Interface mutations in a minibinder against a HypC/HybG/HupF family chaperone

The site posed the problem of covering exposed nonpolar side chains while accommodating the polar groups around them. It lay on a bacterial hydrogenase formation chaperone of the HypC/HybG/HupF family, where a leucine-rich loop ending in acidic residues adjoined a largely hydrophobic strand surface. All structures and binding outcomes described here were computed, not measured.

Target sequence: MCLAIPSKIVALKEGIATIDVHGVRRDVSILLLPEDVSVGDYVLVHAGFAIQKIDKEAGDDAMRLINEIIEMDELKE

Starting binder sequence: HNYRKVSDRRLYLVIPILTMIAKEILDTIENDPDFDIDENLFLADNMYDITYSHKEIAKNQKGEDSEYFLEEFDDLLDTFDDIRKILEKKKQ

Predicted starting complex, target first:
């Protein structure tokens, strides 16, 4: 339905953030963001560009919920 | 506002990227009969906010090309606002 799951910044170099989603890493441009970001921040991405910075606490909470859903699926059997 | 400093070179790059995304949304509205209205509205709202922030950055920096940037960002704000109106109508 909505935009992708928040992606955590694991590295920054000049205008490029490396994001990690479940061990899969991709480089995205932070050119469009009017605010600075740091490693550990979360972003929403569209077309290879970060389009929104997500507060670290909110991003950590979202990832915790997602991990709980995954854990519930593993307990299915 | 706690905006980062943005060079004129970066402002010149931001404008065509925002234009490309506006065209992408309009193309989706016209050509994808099953497009997700809420998803595109969320994107248009984000693009409007990004455009507004860069207009404020350009205005505060008083660069030699400030009038050009302000005009371009105003045109983009109008475009994203029109996109939002189209999407809001379709949502109803």
């Amino acid at each position: 339905m909505c935009l992708a799951i928040p992606s955590k910044i694991v590295a920054l170099k000049e205008g490029i953030a490396t994001i990690d989603v479940h061990g899969v890493r991709r480089d995205v441009s932070i050119l469009l963001l009017p605010e600075d970001v740091s490693v550990g921040d979360y972003v929403l991405v569209h077309a290879g560009f970060a389009i929104q910075k997500i507060d670290k606490e909110a991003g950590d909470d979202a990832m915790r919920l997602i991990n709980e859903i995954i854990e519930m699926d593993e307990l299915k059997e | 506002h706690n905006y980062r400093k943005v060079s004129d070179r970066r402002l010149y790059l931001v404008i065509p990227i925002l234009t490309m995304i506006a065209k992408e949304i309009l193309d989706t509205i016209e050509n994808d009969p099953d497009f997700d209205i809420d998803e595109n509205l969320f994107l248009a709202d984000n693009m409007y906010d990004i455009t507004y922030s860069h207009k404020e950055i350009a205005k505060n920096q008083k660069g030699e090309d400030s009038e050009y940037f302000l005009e371009e960002f105003d045109d983009l704000l109008d475009t994203f606002d029109d996109i939002r109106k189209i999407l809001e109508k379709k949502k109803q």

The 92-residue binder met the target with an N-terminal loop and two helices, and served as the first lead. Each mutant was made from the current lead and compared with it. Mutations always refer to the binder.

Mutant 1. I50V + S53M altered helix 2, where I50 lay against target L32 and I51, and S53 against target P34. Predicted binding was much worse. V50 reached only L32, while M53 still met P34. The lost contact or the bulk of methionine may have been responsible, but the two were not separated.

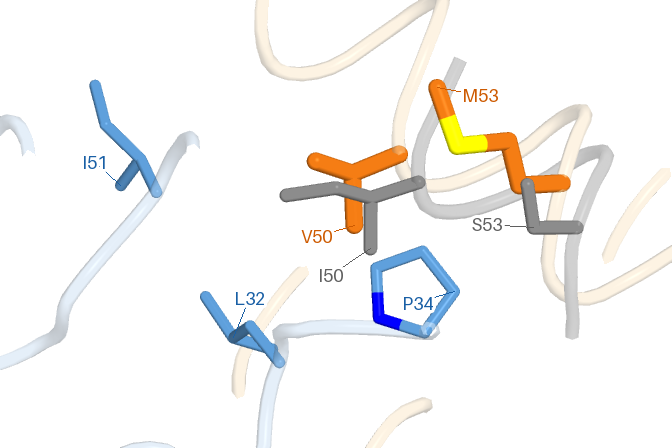
I50V + S53M near target L32, P34 and I51, with old side chains in gray, new ones in orange and target residues in blue. Each close-up shows one of several predicted models, with close polar atoms joined by dashes; a bond that most other predictions lack is treated as absent in the text.

Mutant 2. R4N + I17D + L43P replaced an arginine hydrogen-bonded to the backbone of the target loop, an isoleucine touching target L32 and F49, and a leucine touching target H46. The mutant was predicted to bind far worse and could not be placed reliably on the target. A shortened loop anchor, a charge on a nonpolar patch and a proline within a helix were all plausible causes.

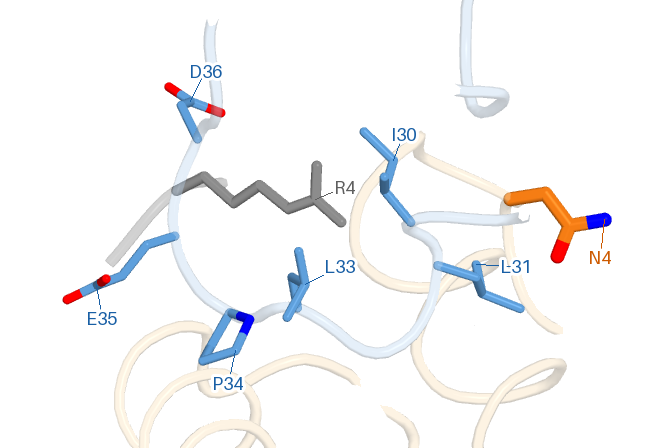
R4N, overlaid on the lead's pose, near target I30, L31 and L33 to D36.

Mutant 3. In Y3M + E24K, the original tyrosine rested on target P34 and the glutamate hydrogen-bonded to target H46. Binding was predicted to be much worse, with no dependable bound arrangement. Losing the ring against proline could have mattered, as could reversing the charge beside histidine.

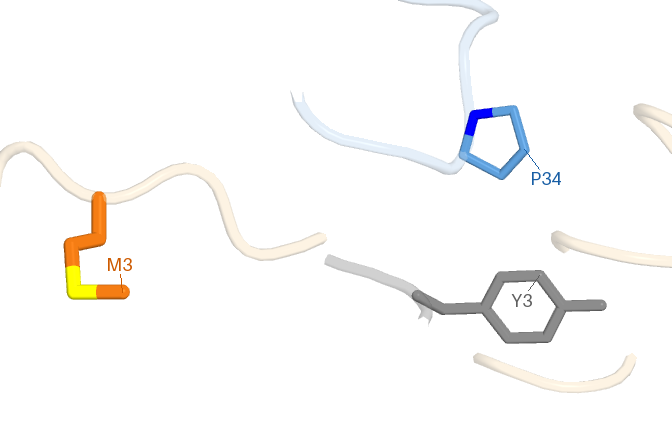
Y3M, overlaid on the lead's pose, beside target P34.

Mutant 4. D38F + E39Y + M47G changed three helix 2 residues: D38 had no persistent contact, E39 grazed target C2 and L3, and M47 lay on target I51. The prediction was for far worse binding, and the binding mode was uncertain. Glycine may have both uncovered I51 and destabilized the helix, although the added rings could also have interfered.

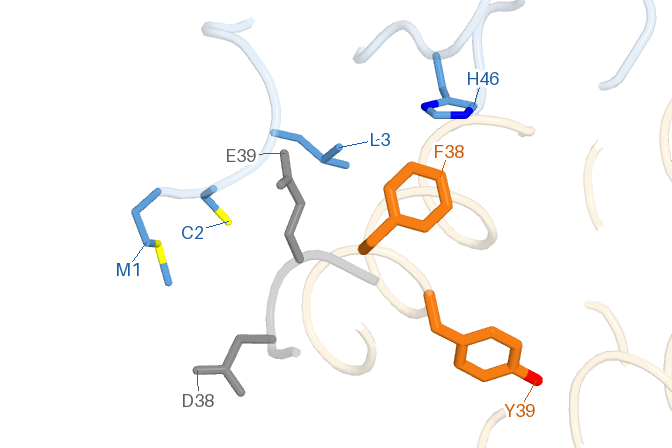
D38F + E39Y, overlaid on the lead's pose, near target M1, C2, L3 and H46.

Mutant 5. N40Y + A44V changed two helix 2 residues that made no regular contact with the target. This mutant was predicted to bind better and became the current lead. Neither new side chain made regular contact either. Binder L13 gained target L31, while R4 lost its hydrogen bond to target I30 and its side-on packing with P34. The contacts did not explain the gain, which may have been indirect.

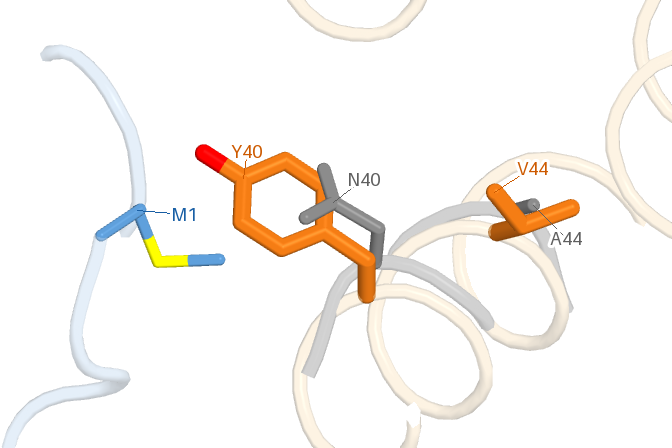
N40Y + A44V, with target M1 nearby.

Mutant 6. N2H + N60E replaced asparagines in the loop and helix 2, neither consistently touching the target. Predicted binding was essentially unchanged, and the lead was kept. H2 only brushed target E35 and E60 stayed clear, consistent with peripheral positions.

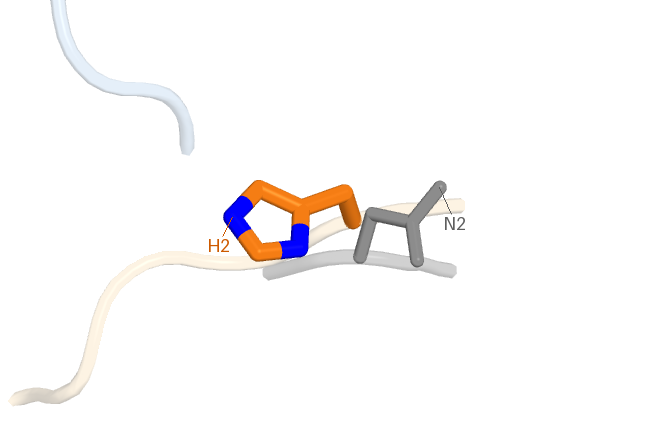
N2H, with no target residue close enough to be drawn.

Mutant 7. N2H + N46I + I50V combined two earlier mutations with replacement of binder N46, which touched target I51 and hydrogen-bonded to target Q52. I50 still lay on target L32 and I51. The combination was predicted to bind better, and all three mutations were carried forward. I46 packed against both I51 and Q52, V50 kept only L32, and H2 made no lasting contact. Nonpolar coverage by I46 plausibly outweighed the lost hydrogen bond, though it was not tested alone. The result also showed that V50 could be accommodated in this setting.

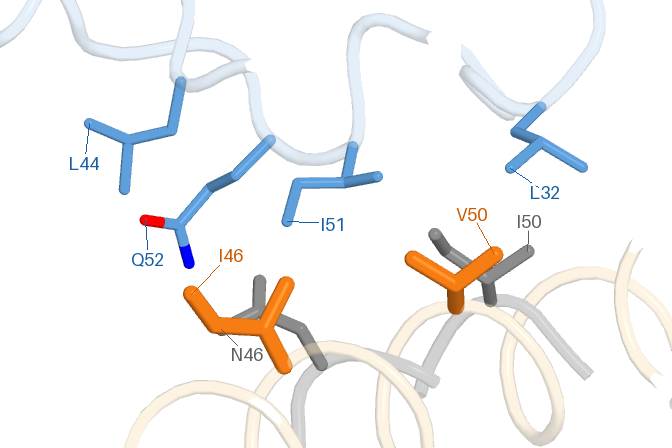
N46I + I50V near target L32, L44, I51 and Q52.

Mutant 8. L13Y + V14Y put aromatic rings on helix 1, where L13 touched target L31 and V14 touched target L32. Much worse binding was predicted. Y13 scarcely reached L31, and Y14 lay on L31 instead of L32. Binder H54 gained a hydrogen bond to the backbone of target L32, but R10 lost its bonds to the backbone of target I30, L31 and L33. The rings were probably too bulky to preserve the fit along this loop.

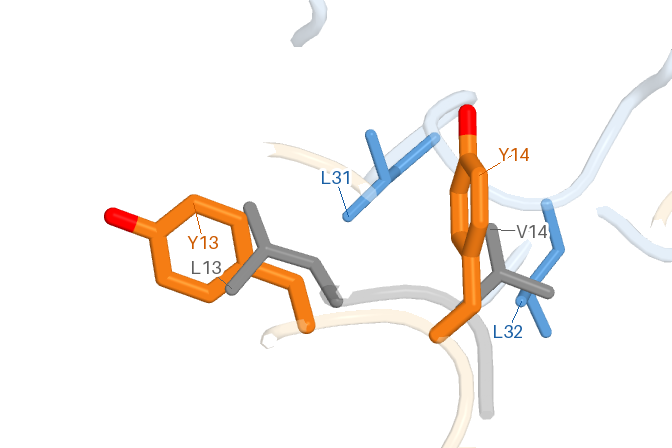
L13Y + V14Y beside target L31 and L32.

Mutant 9. R10E + L13E replaced two residues lying on target L31, with R10 also hydrogen-bonded to the backbone of target I30, L31 and L33. The pair was predicted to bind better and was adopted as the current lead. E10 kept the L31 packing without those bonds, and E13 made only marginal contact. Binder R4 gained a bond to the L31 backbone but lost a salt bridge to target D36, while V14 gained L31 and I17 lost it. R4 may have partly taken over from R10, but these exchanges did not clearly account for the improvement.

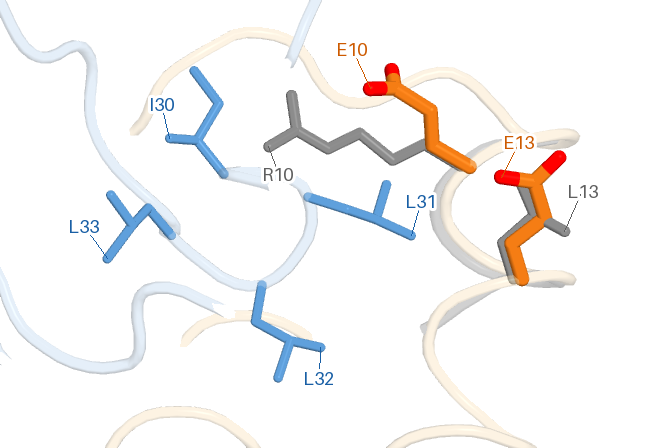
R10E + L13E along target I30, L31, L32 and L33.

Mutant 10. Y3H + E24Q altered the tyrosine on target P34 and a glutamate that by now only grazed target H46. The mutant was predicted to bind about as well as the lead, which was retained. H3 lightly touched P34, and Q24 lightly touched target A47. Neither the full tyrosine contact nor the negative charge appeared essential in this background.

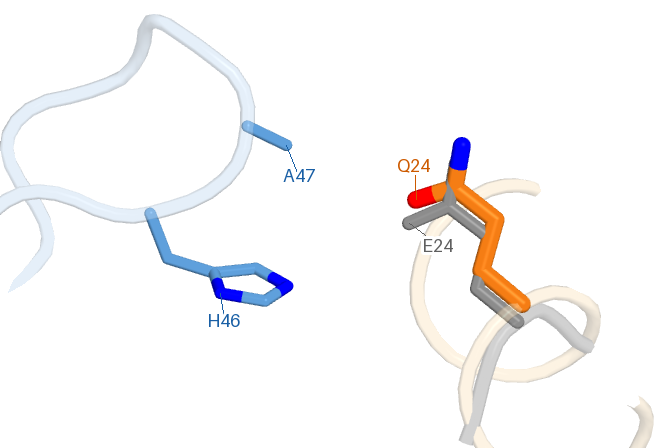
E24Q near target H46 and A47.

Mutant 11. In H2R + H54F, H2 had skimmed target P34 and E35, and H54 had rested on target L32 and P34. Predicted binding hardly moved, so neither mutation was kept. R2 only brushed E35, while F54 preserved both contacts and added target L33. Either ring seemed able to cover this part of the loop.

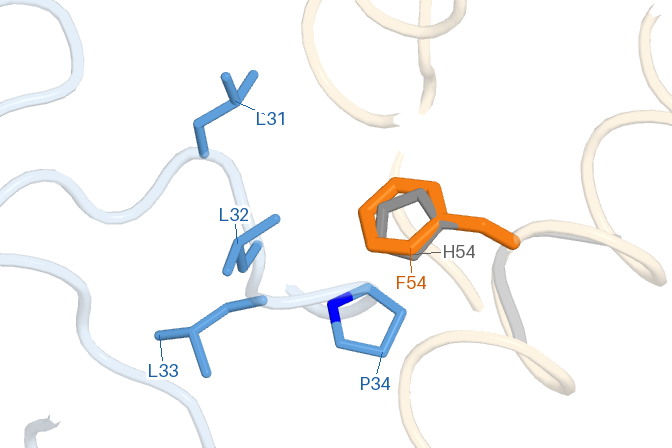
H54F against target L31, L32, L33 and P34.

Mutant 12. L43R + I46E introduced charges where L43 touched target M1 and H46, and I46 touched target I51 and Q52. This mutant was predicted to bind far worse. R43 retained only H46, E46 retained only I51, and binder V50 shifted from target L32 to I51. Charged groups probably suited this largely nonpolar surface poorly.

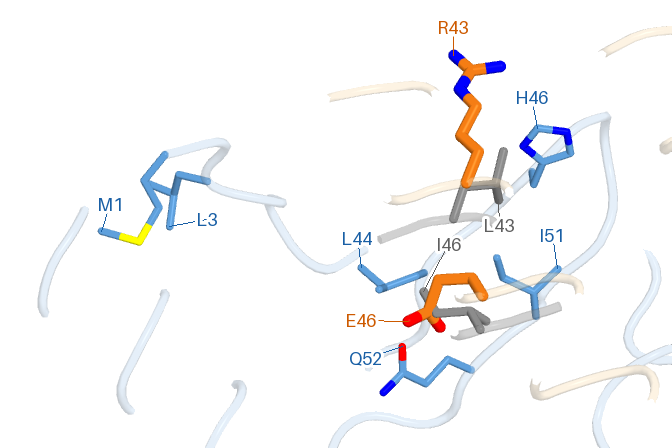
L43R + I46E near target M1, L44, H46, I51 and Q52.

Mutant 13. V14Y + L18H + M47P changed residues that lay on target L31 and L32, on L32, and on I51, respectively. Predicted binding was much worse, and no reliable complex emerged. Crowding by tyrosine, as suspected in mutant 8, could have combined with a polar group at L32 and a proline disrupting helix 2.

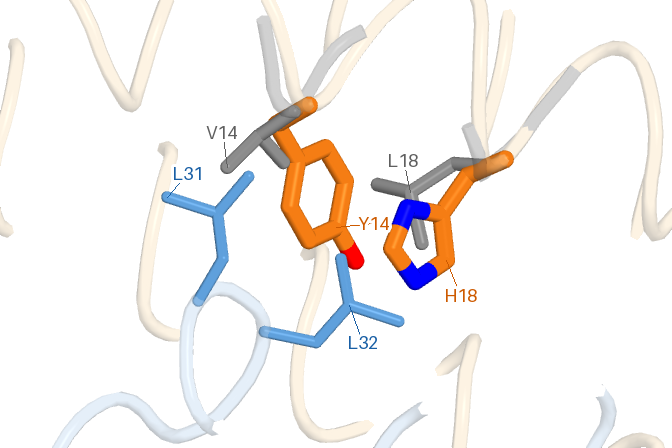
V14Y + L18H, overlaid on the lead's pose, beside target L31 and L32.

Mutant 14. I17V + F42W shrank the residue on target L32 and F49 and enlarged the one on target L3 and L44. No appreciable change in binding was predicted, and the lead stood. V17 kept both partners, while W42 kept L44 and exchanged L3 for target A4. Binder E13 gained target L31 and I21 lost target H46. Both mutations conserved side-chain character, which may explain the tolerance.

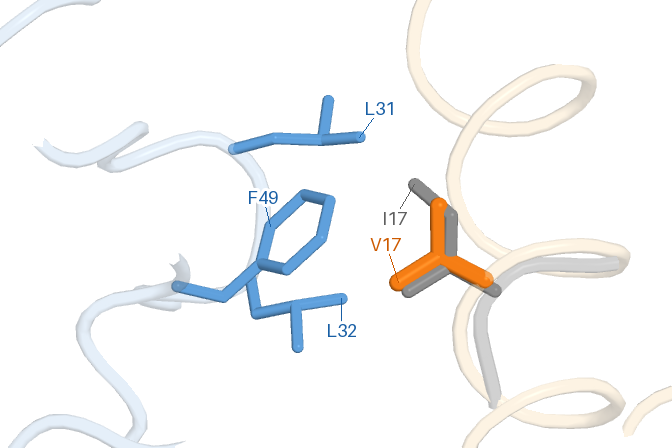
I17V near target L31, L32 and F49.

Mutant 15. E10L + L18F + E39V replaced residues touching target L31, L32 and M1, respectively. The mutant was predicted to bind much worse and lacked a trustworthy pose, leaving the cause unresolved. Phenylalanine may have crowded L32, or one of the glutamates may have been needed.

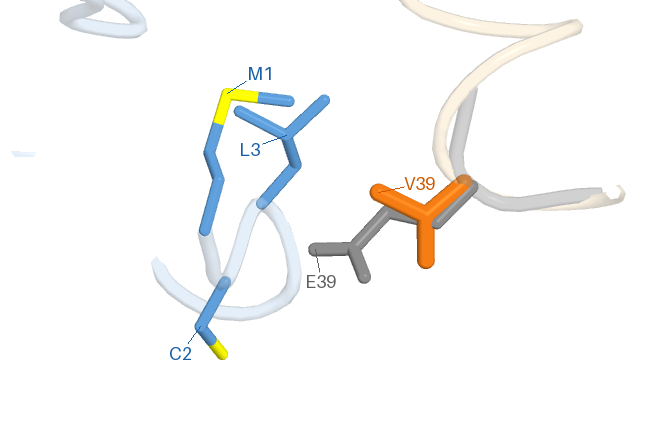
E39V, overlaid on the lead's pose, near target M1, C2 and L3.

Mutant 16. E10L + I17L placed leucines where E10 met target L31 and I17 met target L32 and F49. Binding was predicted to be far worse. L10 lost regular contact, although L17 added L31 to its partners. Binder E13 gained target L31 and H54 bonded to the L32 backbone, but Y3 left target P34 and R4 lost its bonds to the L31 and L33 backbone. Loosening of the binder's loop was a likely cause, though it could not be assigned to either mutation.

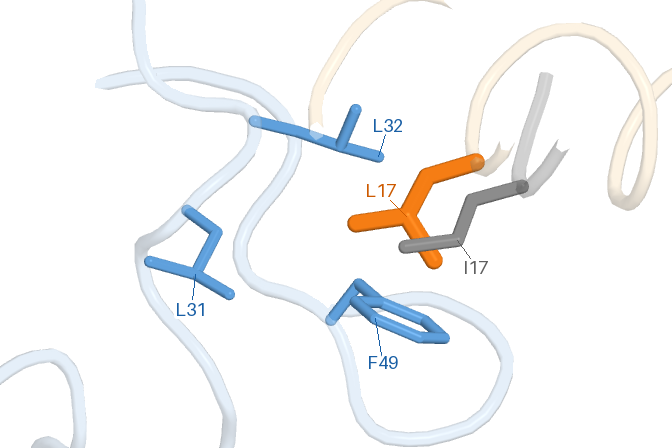
I17L against target L31, L32 and F49.

Mutant 17. Y3V + E10N + H54I changed Y3 on target P34, E10 on target L31, and H54 on target L32 and P34. The prediction was for much worse binding. V3 merely grazed target D36, N10 grazed L31, and I54 kept only L32. Binder R4 gained packing on target I30 but lost its hydrogen bonds to L31, L33 and P34. Removing both rings from P34, or shortening residue 10, may have unseated the loop.

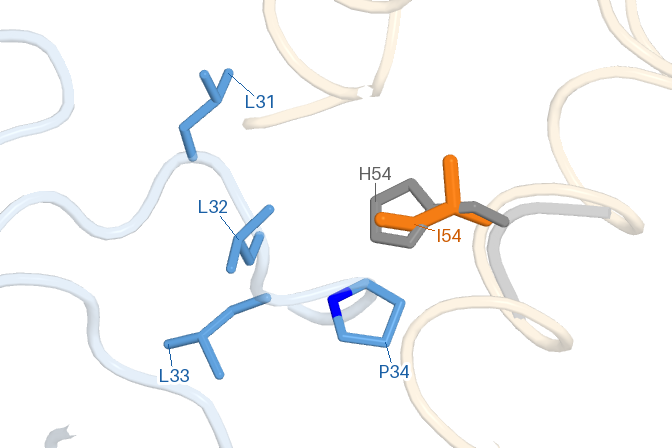
H54I near target L31, L32, L33 and P34.

Mutant 9 was the best design overall, carrying N2H + R10E + L13E + N40Y + A44V + N46I + I50V. It was predicted to bind far better than the starting binder, with a confidently modelled interface.

Final binder sequence: HHYRKVSDRELYEVIPILTMIAKEILDTIENDPDFDIDEYLFLVDIMYDVTYSHKEIAKNQKGEDSEYFLEEFDDLLDTFDDIRKILEKKKQ

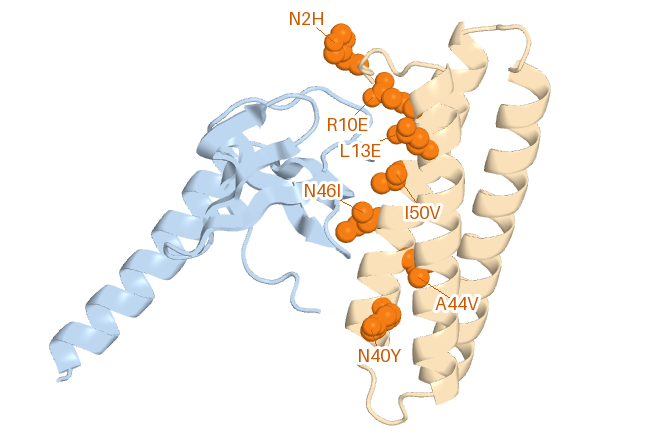
The final complex, with the target in pale blue, the binder in pale orange and side chains that differ from the start as orange spheres.

The predictions favored a close nonpolar fit beside a hydrogen-bonded loop, although mutations were always tested in groups. Binder V14, I17, L18 and V50 covered target L32 and its neighbors with compact aliphatic side chains. Binder F42, L43, I46 and M47 provided hydrophobic cover from target M1 and L3 across L44, H46, I51 and Q52. Valine at binder position 17 and tryptophan at 42 were tolerated together.

Along the target loop, the predictions favored R4 bonded to the backbone of L31, L33 and P34, glutamates at binder positions 10 and 13, and rings at 3 and 54 near target P34. Features to avoid, each seen only in mutants predicted to bind worse, were tyrosine at binder position 14, a ring at 18, charges at 17, 43 or 46, leucine or asparagine at 10, and proline or glycine in the contacting stretch of helix 2.